Target, a YbaK/aminoacyl-tRNA synthetase-associated domain-containing protein from Bacillota: MTPYEQVKSKLDELNISYDMVEHPPVYTMEEADKYIEGKVGIRTKSLFLTDNKKRRYYLVFMDDDKRLDMKQFGEIIGEKHLKFASENLLMEKLGLKPGFVSIFGLLNNTQKDVQVYFEKDIVSDIPLTFHPNDNTKTMFIGMDDLKKFLNSLGFSYHVVSI

Starting design, a 92-residue minibinder: MLSKEEVREKMIKIAELAIEIVEKGEEGPENAPGLIKEFFKLHEKYGKLAIDNEELFEFLQAIMQEIYSYMGIHRSGEESLRFLRSKKSALQ

The two are predicted to dock like this:
């Protein structure tokens, strides 16, 4: 079963509806946006973070046009040396390569040790965008359905202003 | 044991690699993957060198975030180059 098929299978199991655009493989960000231009959805980015001792893990979603203030976020969550996870840690915890981080990597987090954060500006009735572990597809999925997905996997989430 | 100046020179070099990733990725997407792999290795290594210097540690995380964003769906190469060049210049 491909990584995309795993995502689809889980969403089907949960009876979650989503919009999806299929396109050629996209390798630059401007190419991807061309194929989804005009569709209503928040373009999100996904950041996978850890502490200096690699004992805690954080998956943060925010509007793609923002930059995360790492010091501010670290103060909110009590981490002094918050850093981006290595390629190896990303693969170990989420089964994903850099640049393809998404909420769907949580299907691979069997230890349930990733803490999930949504920045408040993307929490609305407007769908969020993700690659469903496949860079030929862009999925549009609502926040209520993402909550259902997270709950089914045993994850809670936090909403923060950052 | 590296001096403060030697660590700063390494930070400048990793910013130069980040700039090269974006420049080469804009010329053709197949040009970036090897550079990105090297960048992640250096980021981990240099993070250990910068842990006791808050400014340099924050610099590394900002550079890493920009490469993450460049590799995401919507960040333009021109915007990333502007950001990365500005961060590099601030260290020189």
């Amino acid at each position: 079963m491909t990584p995309y098929e795993q995502v689809k299978s889980k969403l089907d199991e949960l009876n979650i509806s989503y919009d999806m655009v299929e396109h050629p493989p996209v390798y630059t960000m401007e190419e991807a946006d061309k194929y989804i231009e005009g569709k209503v959805g928040i373009r999100t980015k996904s950041l996978f973070l850890t502490d200096n001792k690699k004992r805690r893990y954080y998956l943060v979603f925010m509007d793609d046009d923002k930059r995360l203030d790492m010091k501010q976020f670290g103060e909110i969550i009590g981490e002094k040396h918050l850093k981006f996870a290595s390629e190896n840690l990303l693969m170990e915890k989420l089964g994903l390569k850099p640049g393809f981080v998404s909420i769907f990597g949580l299907l691979n987090n069997t230890q349930k040790d990733v803490q999930v954060y949504f920045e408040k500006d993307i929490v609305s009735d407007i769908p969020l965008t993700f690659h469903p572990n496949d860079n030929t597809k862009t999925m549009f999925i609502g926040m209520d359905d993402l909550k259902k997905f997270l709950n089914s996997l045993g994850f809670s989430y936090h909403v923060v202003s950052i | 044991m590296l001096s403060k100046e030697e660590v700063r020179e390494k930070m400048i070099k990793i910013a130069e690699l980040a700039i090269e990733i974006v420049e080469k990725g804009e010329e053709g997407p197949e040009n970036a993957p090897g550079l990105i792999k090297e960048f992640f290795k250096l980021h981990e290594k240099y993070g250990k060198l910068a842990i006791d210097n808050e400014e340099l540690f924050e610099f590394l995380q900002a550079i890493m975030q920009e490469i993450y964003s460049y590799m995401g769906i919507h960040r333009s190469g021109e915007e990333s180059l502007r950001f990365l060049r500005s961060k590099k210049s601030a260290l020189q």

The site mixes basic and nonpolar surface. Target residues K45, R67, K71 and K83 supply positive charge, while M70, F84 and P98 offer places to pack, and much of the site lies in loops. The binder makes most of its contacts through helix 3, with help from helix 2, helix 4 and its own loops. All structures and effects on binding described here are computer predictions, with nothing measured at the bench. Each trial puts a mutation into the incumbent, meaning the best design so far, and is judged against it.

Trial 1 is M64W, which ranks far lower than the starting design. Binder M64 sits in helix 3 and rests against target F84. With tryptophan there, the model cannot place the binder reliably, so there are no new contacts to inspect. A reasonable inference is that flexible methionine fits against the target's ring in a space that cannot take a large, rigid indole.

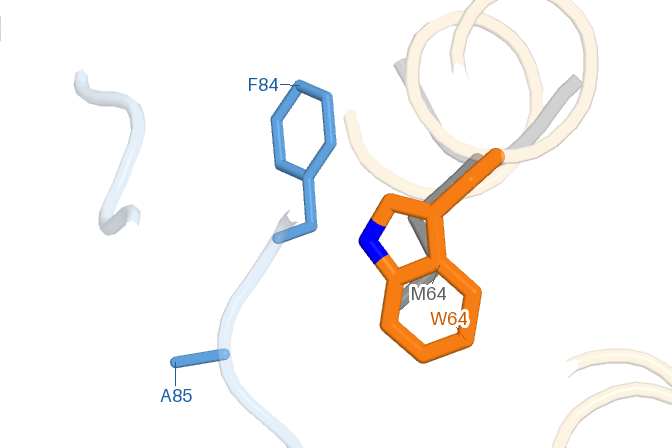
M64W beside target F84 and A85, with the old side chain in gray, the new one in orange and target residues in blue. Throughout, dashed lines are the polar contacts of just the one model drawn; some don't hold up in repeat predictions, and the text doesn't count them.

In trial 2, Q65E underperforms in silico. Binder Q65, in helix 3, hydrogen bonds to target K45 and the backbone of target L68, while lying against the target's R67, L68 and F84. Glutamate keeps the packing and the backbone bond, and turns the K45 interaction into a salt bridge, so the contacts alone do not explain the drop. Possibly the cost of stripping water from a carboxylate in this enclosed spot exceeds what the ion pair returns.

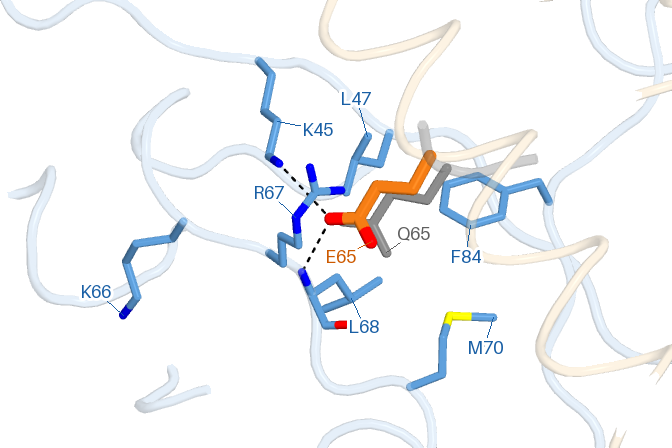
Q65E among target K45, R67, L68 and F84.

Q61D, in trial 3, leaves the design far less likely to bind, by the model. The original glutamine reaches from helix 3 to lie against target M70 and K83 and hydrogen bond with the backbone of target F84. The aspartate variant yields no trustworthy complex. Aspartate is shorter and lacks the amide's donor group, so it probably cannot reproduce that backbone interaction, however attractive the nearby lysine may look.

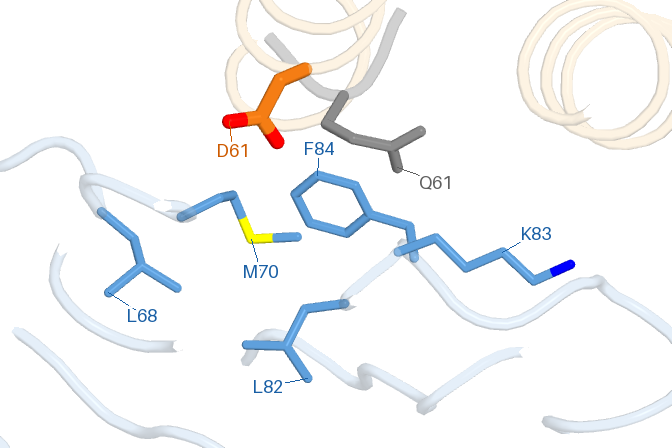
Q61D with target M70, K83 and F84.

Trial 4 makes the mutation E66K, and the result ranks far lower. Binder E66, also in helix 3, forms a salt bridge with target R67, and after the charge reversal the binding arrangement becomes uncertain. The likely explanation is that the mutation removes an attraction and brings another positive charge to an already basic surface.

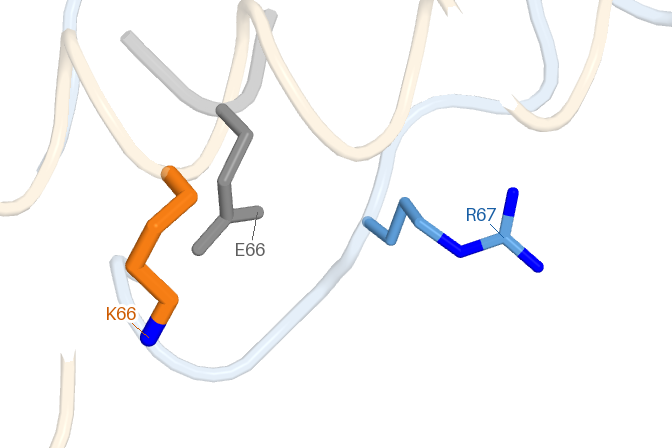
E66K and target R67.

Trial 5, Q65F, underperforms by a wide margin in silico. Phenylalanine cannot make the glutamine's hydrogen bonds to target K45 and the target L68 backbone, and no dependable docking emerges. Taken with Q65E, this suggests that the position suits a neutral, polar side chain of modest size, since adding charge hurts and an aromatic ring hurts more.

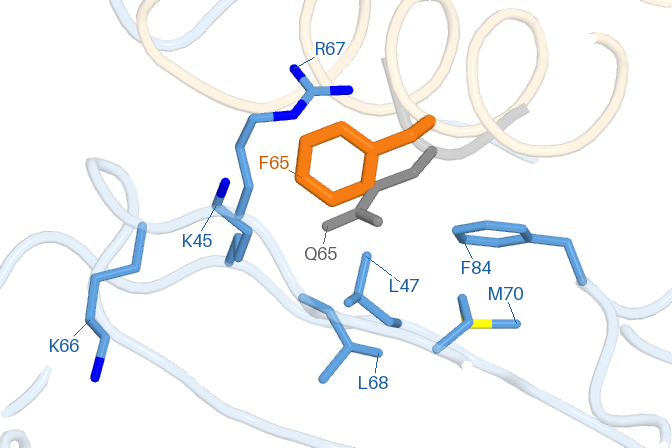
Q65F amid target K45, L47, R67, L68 and F84.

With E54D in trial 6, the ranking is about unchanged. Binder E54, in helix 3, pairs with target K71, whereas the shorter aspartate gives up that salt bridge and only grazes target H81. The bridge seems to contribute little, as is common for ion pairs that compete with water. The starting design remains the incumbent.

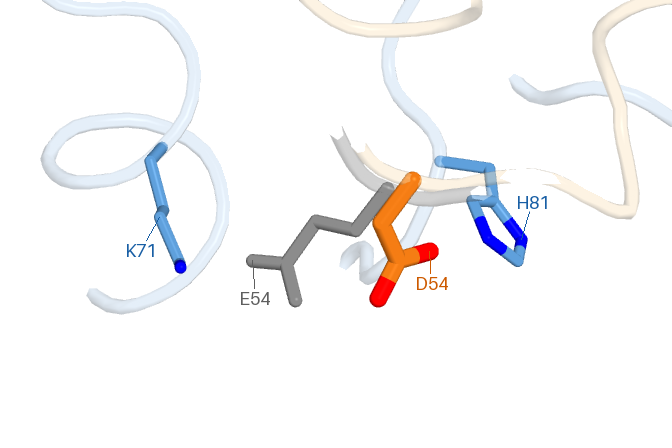
E54D near target K71 and H81.

Trial 7 tests R75K, which performs about as well as the incumbent in silico. Binder R75, in the loop after helix 3, hydrogen bonds to the backbone of target D64 but sits close to the positive target residues K45 and R67. Lysine instead forms a salt bridge with target D65, and binder I73 picks up packing against target M29. These changes may simply offset one another, and the mutation is not kept.

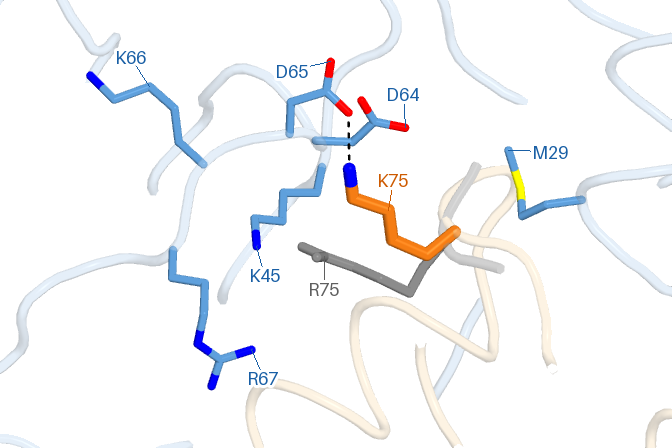
R75K with target K45, D64, D65 and R67.

E66Y is trial 8, and by the model it makes binding far less likely. Tyrosine cannot keep the salt bridge to target R67, and the prediction fails to settle on a convincing complex. Because a neutral replacement fares badly just as lysine does, repulsion need not be the whole explanation for E66K. Losing the acid itself probably matters.

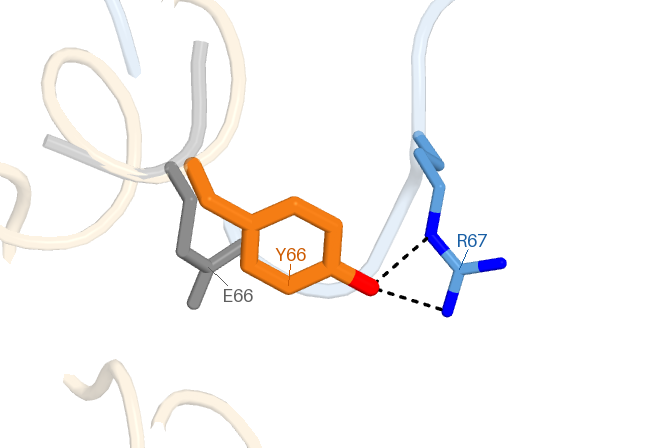
E66Y alongside target R67.

In trial 9, G72F ranks far below the incumbent. Binder G72, at the end of helix 3, makes only a glancing contact with target M29, and the phenylalanine variant has no well-defined placement. The ring may not fit where the binder passes close to the target, or the turn out of the helix may need glycine's backbone freedom. A residue with little contact is not necessarily free to change.

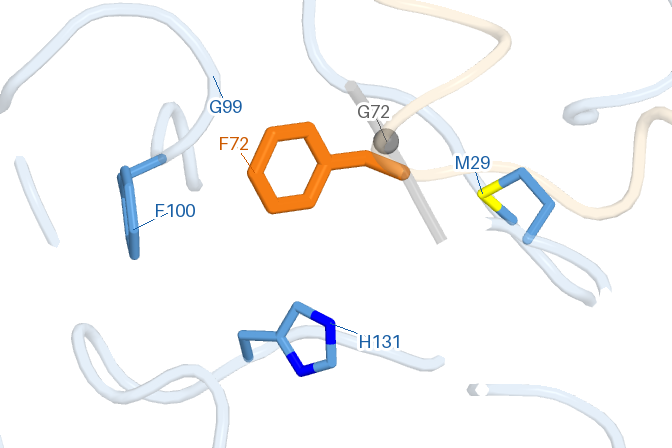
G72F with target M29, G99, F100 and H131.

Trial 10 is Y70N, and it ranks roughly level with the incumbent. At this helix 3 position, tyrosine and asparagine both just brush target M29, although in the variant binder R75 also settles against that methionine. Tolerance of so large a change in size suggests that this side chain carries little of the interface. The incumbent keeps Y70.

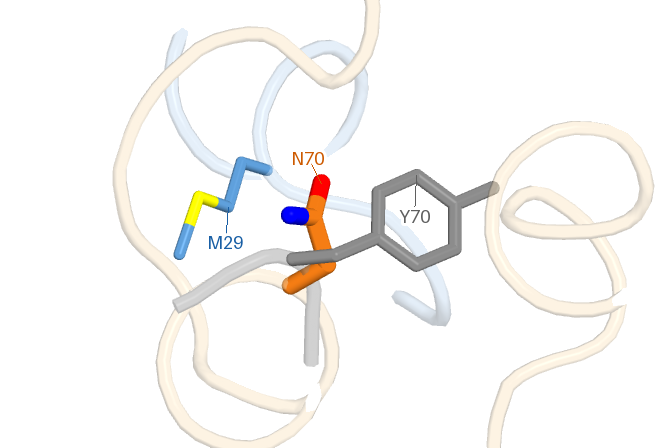
Y70N next to target M29.

Y68L, in trial 11, outperforms the starting design in silico. Binder position 68 lies in helix 3 and packs against target F84 with either side chain. The differences appear elsewhere, as binder Q61 now also packs against F84 and binder I73 meets target A32. Leucine may preserve the hydrophobic contact while its smaller bulk lets the helix seat more closely. This variant becomes the incumbent.

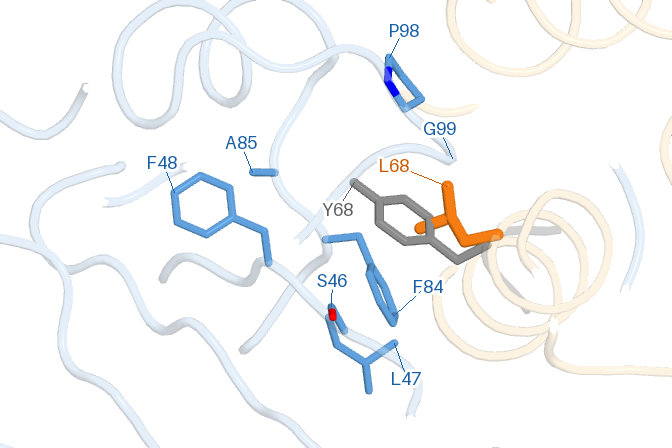
Y68L with target L47, F84, P98 and G99.

Trial 12 adds G47E, and the design ranks far higher. Binder G47, in helix 2, has no consistent contact with the target, but glutamate reaches target K83 and forms a salt bridge. The interface also shifts at a distance. Binder E30 gains contact with target Y27, and binder I73 moves from target A32 to Y27 and T28, while binder P29 leaves target Y27 and binder M71 leaves target G99. The new ion pair is the most direct explanation, though replacing glycine may also steady the helix. The incumbent now carries Y68L and G47E.

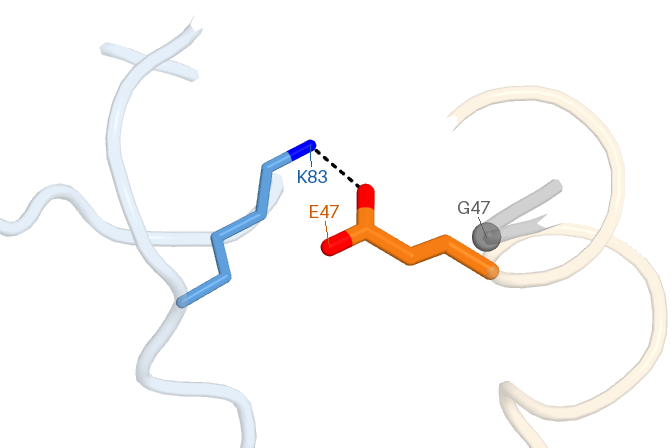
G47E and target K83.

In trial 13, F83D heavily underperforms this incumbent in silico. Binder F83, in helix 4, lies against target R67, and aspartate replaces that packing with a salt bridge. Binder F57 gains contact with target L82, but binder I51 loses both its packing and its backbone hydrogen bond with target H81, and binder E58 comes away from target K71. Arginine has a flat face that suits an aromatic partner, and that contact appears more valuable here than another charge pair. The ring may also support the binder's own fold.

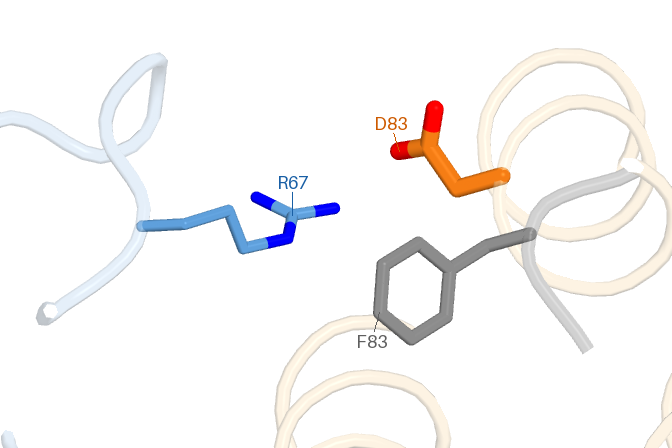
F83D beside target R67.

Trial 14, R75M, is about as likely to bind as the incumbent, by the model. Methionine removes the positive charge near target K45 and R67, but it gives up arginine's packing against R67 and its hydrogen bonds to the target backbone at D64 and K66, leaving only light contacts. Binder I51 again loses its hold on target H81, binder F57 gains target L82, and binder E58 trades packing for a salt bridge with target K71. Relief of repulsion plausibly balances the losses, and R75 stays.

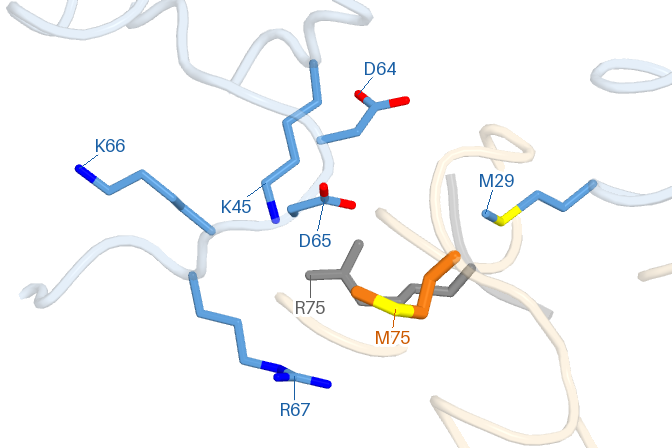
R75M among target M29, K45, D64, K66 and R67.

With E58Y in trial 15, the design ranks higher. Binder E58, in helix 3, forms a salt bridge with target K71 in the starting design but merely rests against it in the incumbent. Tyrosine packs against both target M70 and K71 and hydrogen bonds to the backbone of target K80. Binder E54 also gains packing with target K71, as does binder Q65 with target L47. The ring probably makes better use of the methionine and the lysine's nonpolar stem, while its hydroxyl reaches a polar partner. E58Y is carried forward.

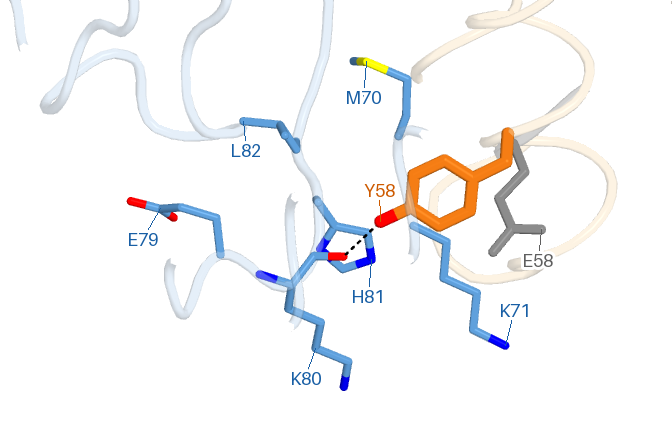
E58Y with target M70, K71 and K80.

Trial 16 is F83Y, which leaves the ranking essentially where it is. Tyrosine lies against target R67 just as phenylalanine does, with no evident benefit from the hydroxyl. Set beside F83D, this supports the idea that the ring is the useful feature at binder position 83. The incumbent retains phenylalanine.

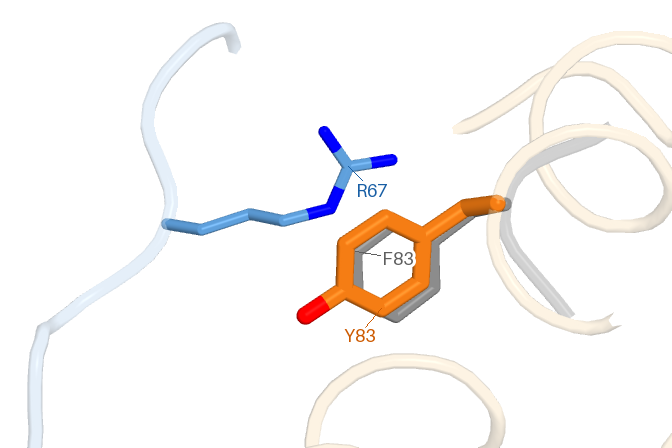
F83Y next to target R67.

The best design overall is the one from trial 15, combining G47E, E58Y and Y68L. It ranks far higher than the start, and its interface is predicted with confidence.

Final design: MLSKEEVREKMIKIAELAIEIVEKGEEGPENAPGLIKEFFKLHEKYEKLAIDNEELFYFLQAIMQEILSYMGIHRSGEESLRFLRSKKSALQ

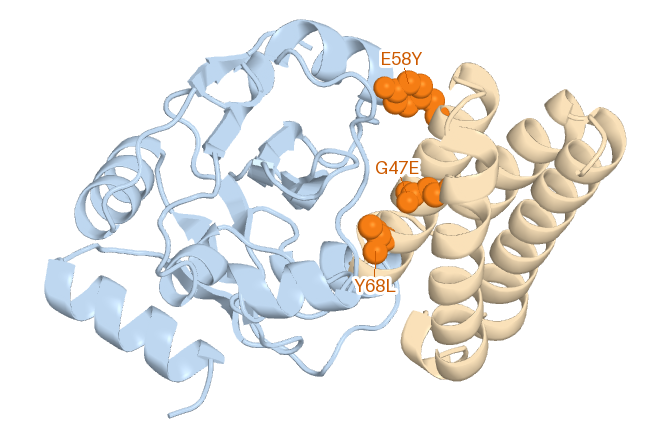
The whole final complex, with the target in pale blue, the binder in pale orange and the side chains that differ from the start as orange spheres.

For this target, the predictions favor a binder whose helix 3 combines close packing with hydrogen bonds to the target's backbone. Neutral glutamines at binder positions 61 and 65 reach the backbone of target F84 and L68, and tyrosine at binder position 58 reaches that of target K80 while covering M70 and K71. Against target F84, medium-sized aliphatic side chains do best among those tried, namely binder M64 and L68. Acids are favored at particular places, with binder E47 facing target K83 and binder E66 facing target R67. That arginine also suits an aromatic ring at binder position 83, either phenylalanine or tyrosine. Binder positions 54, 70 and 75 tolerate the replacements tested.

The predictions argue against bulky aromatics at binder positions 64, 65 and 72, and against giving up the acid at 66. They also discourage adding an acid wherever a target lysine or arginine is near. At binder positions 61, 65 and 83, doing so lowers the predicted chance of binding, even in the cases where a salt bridge forms.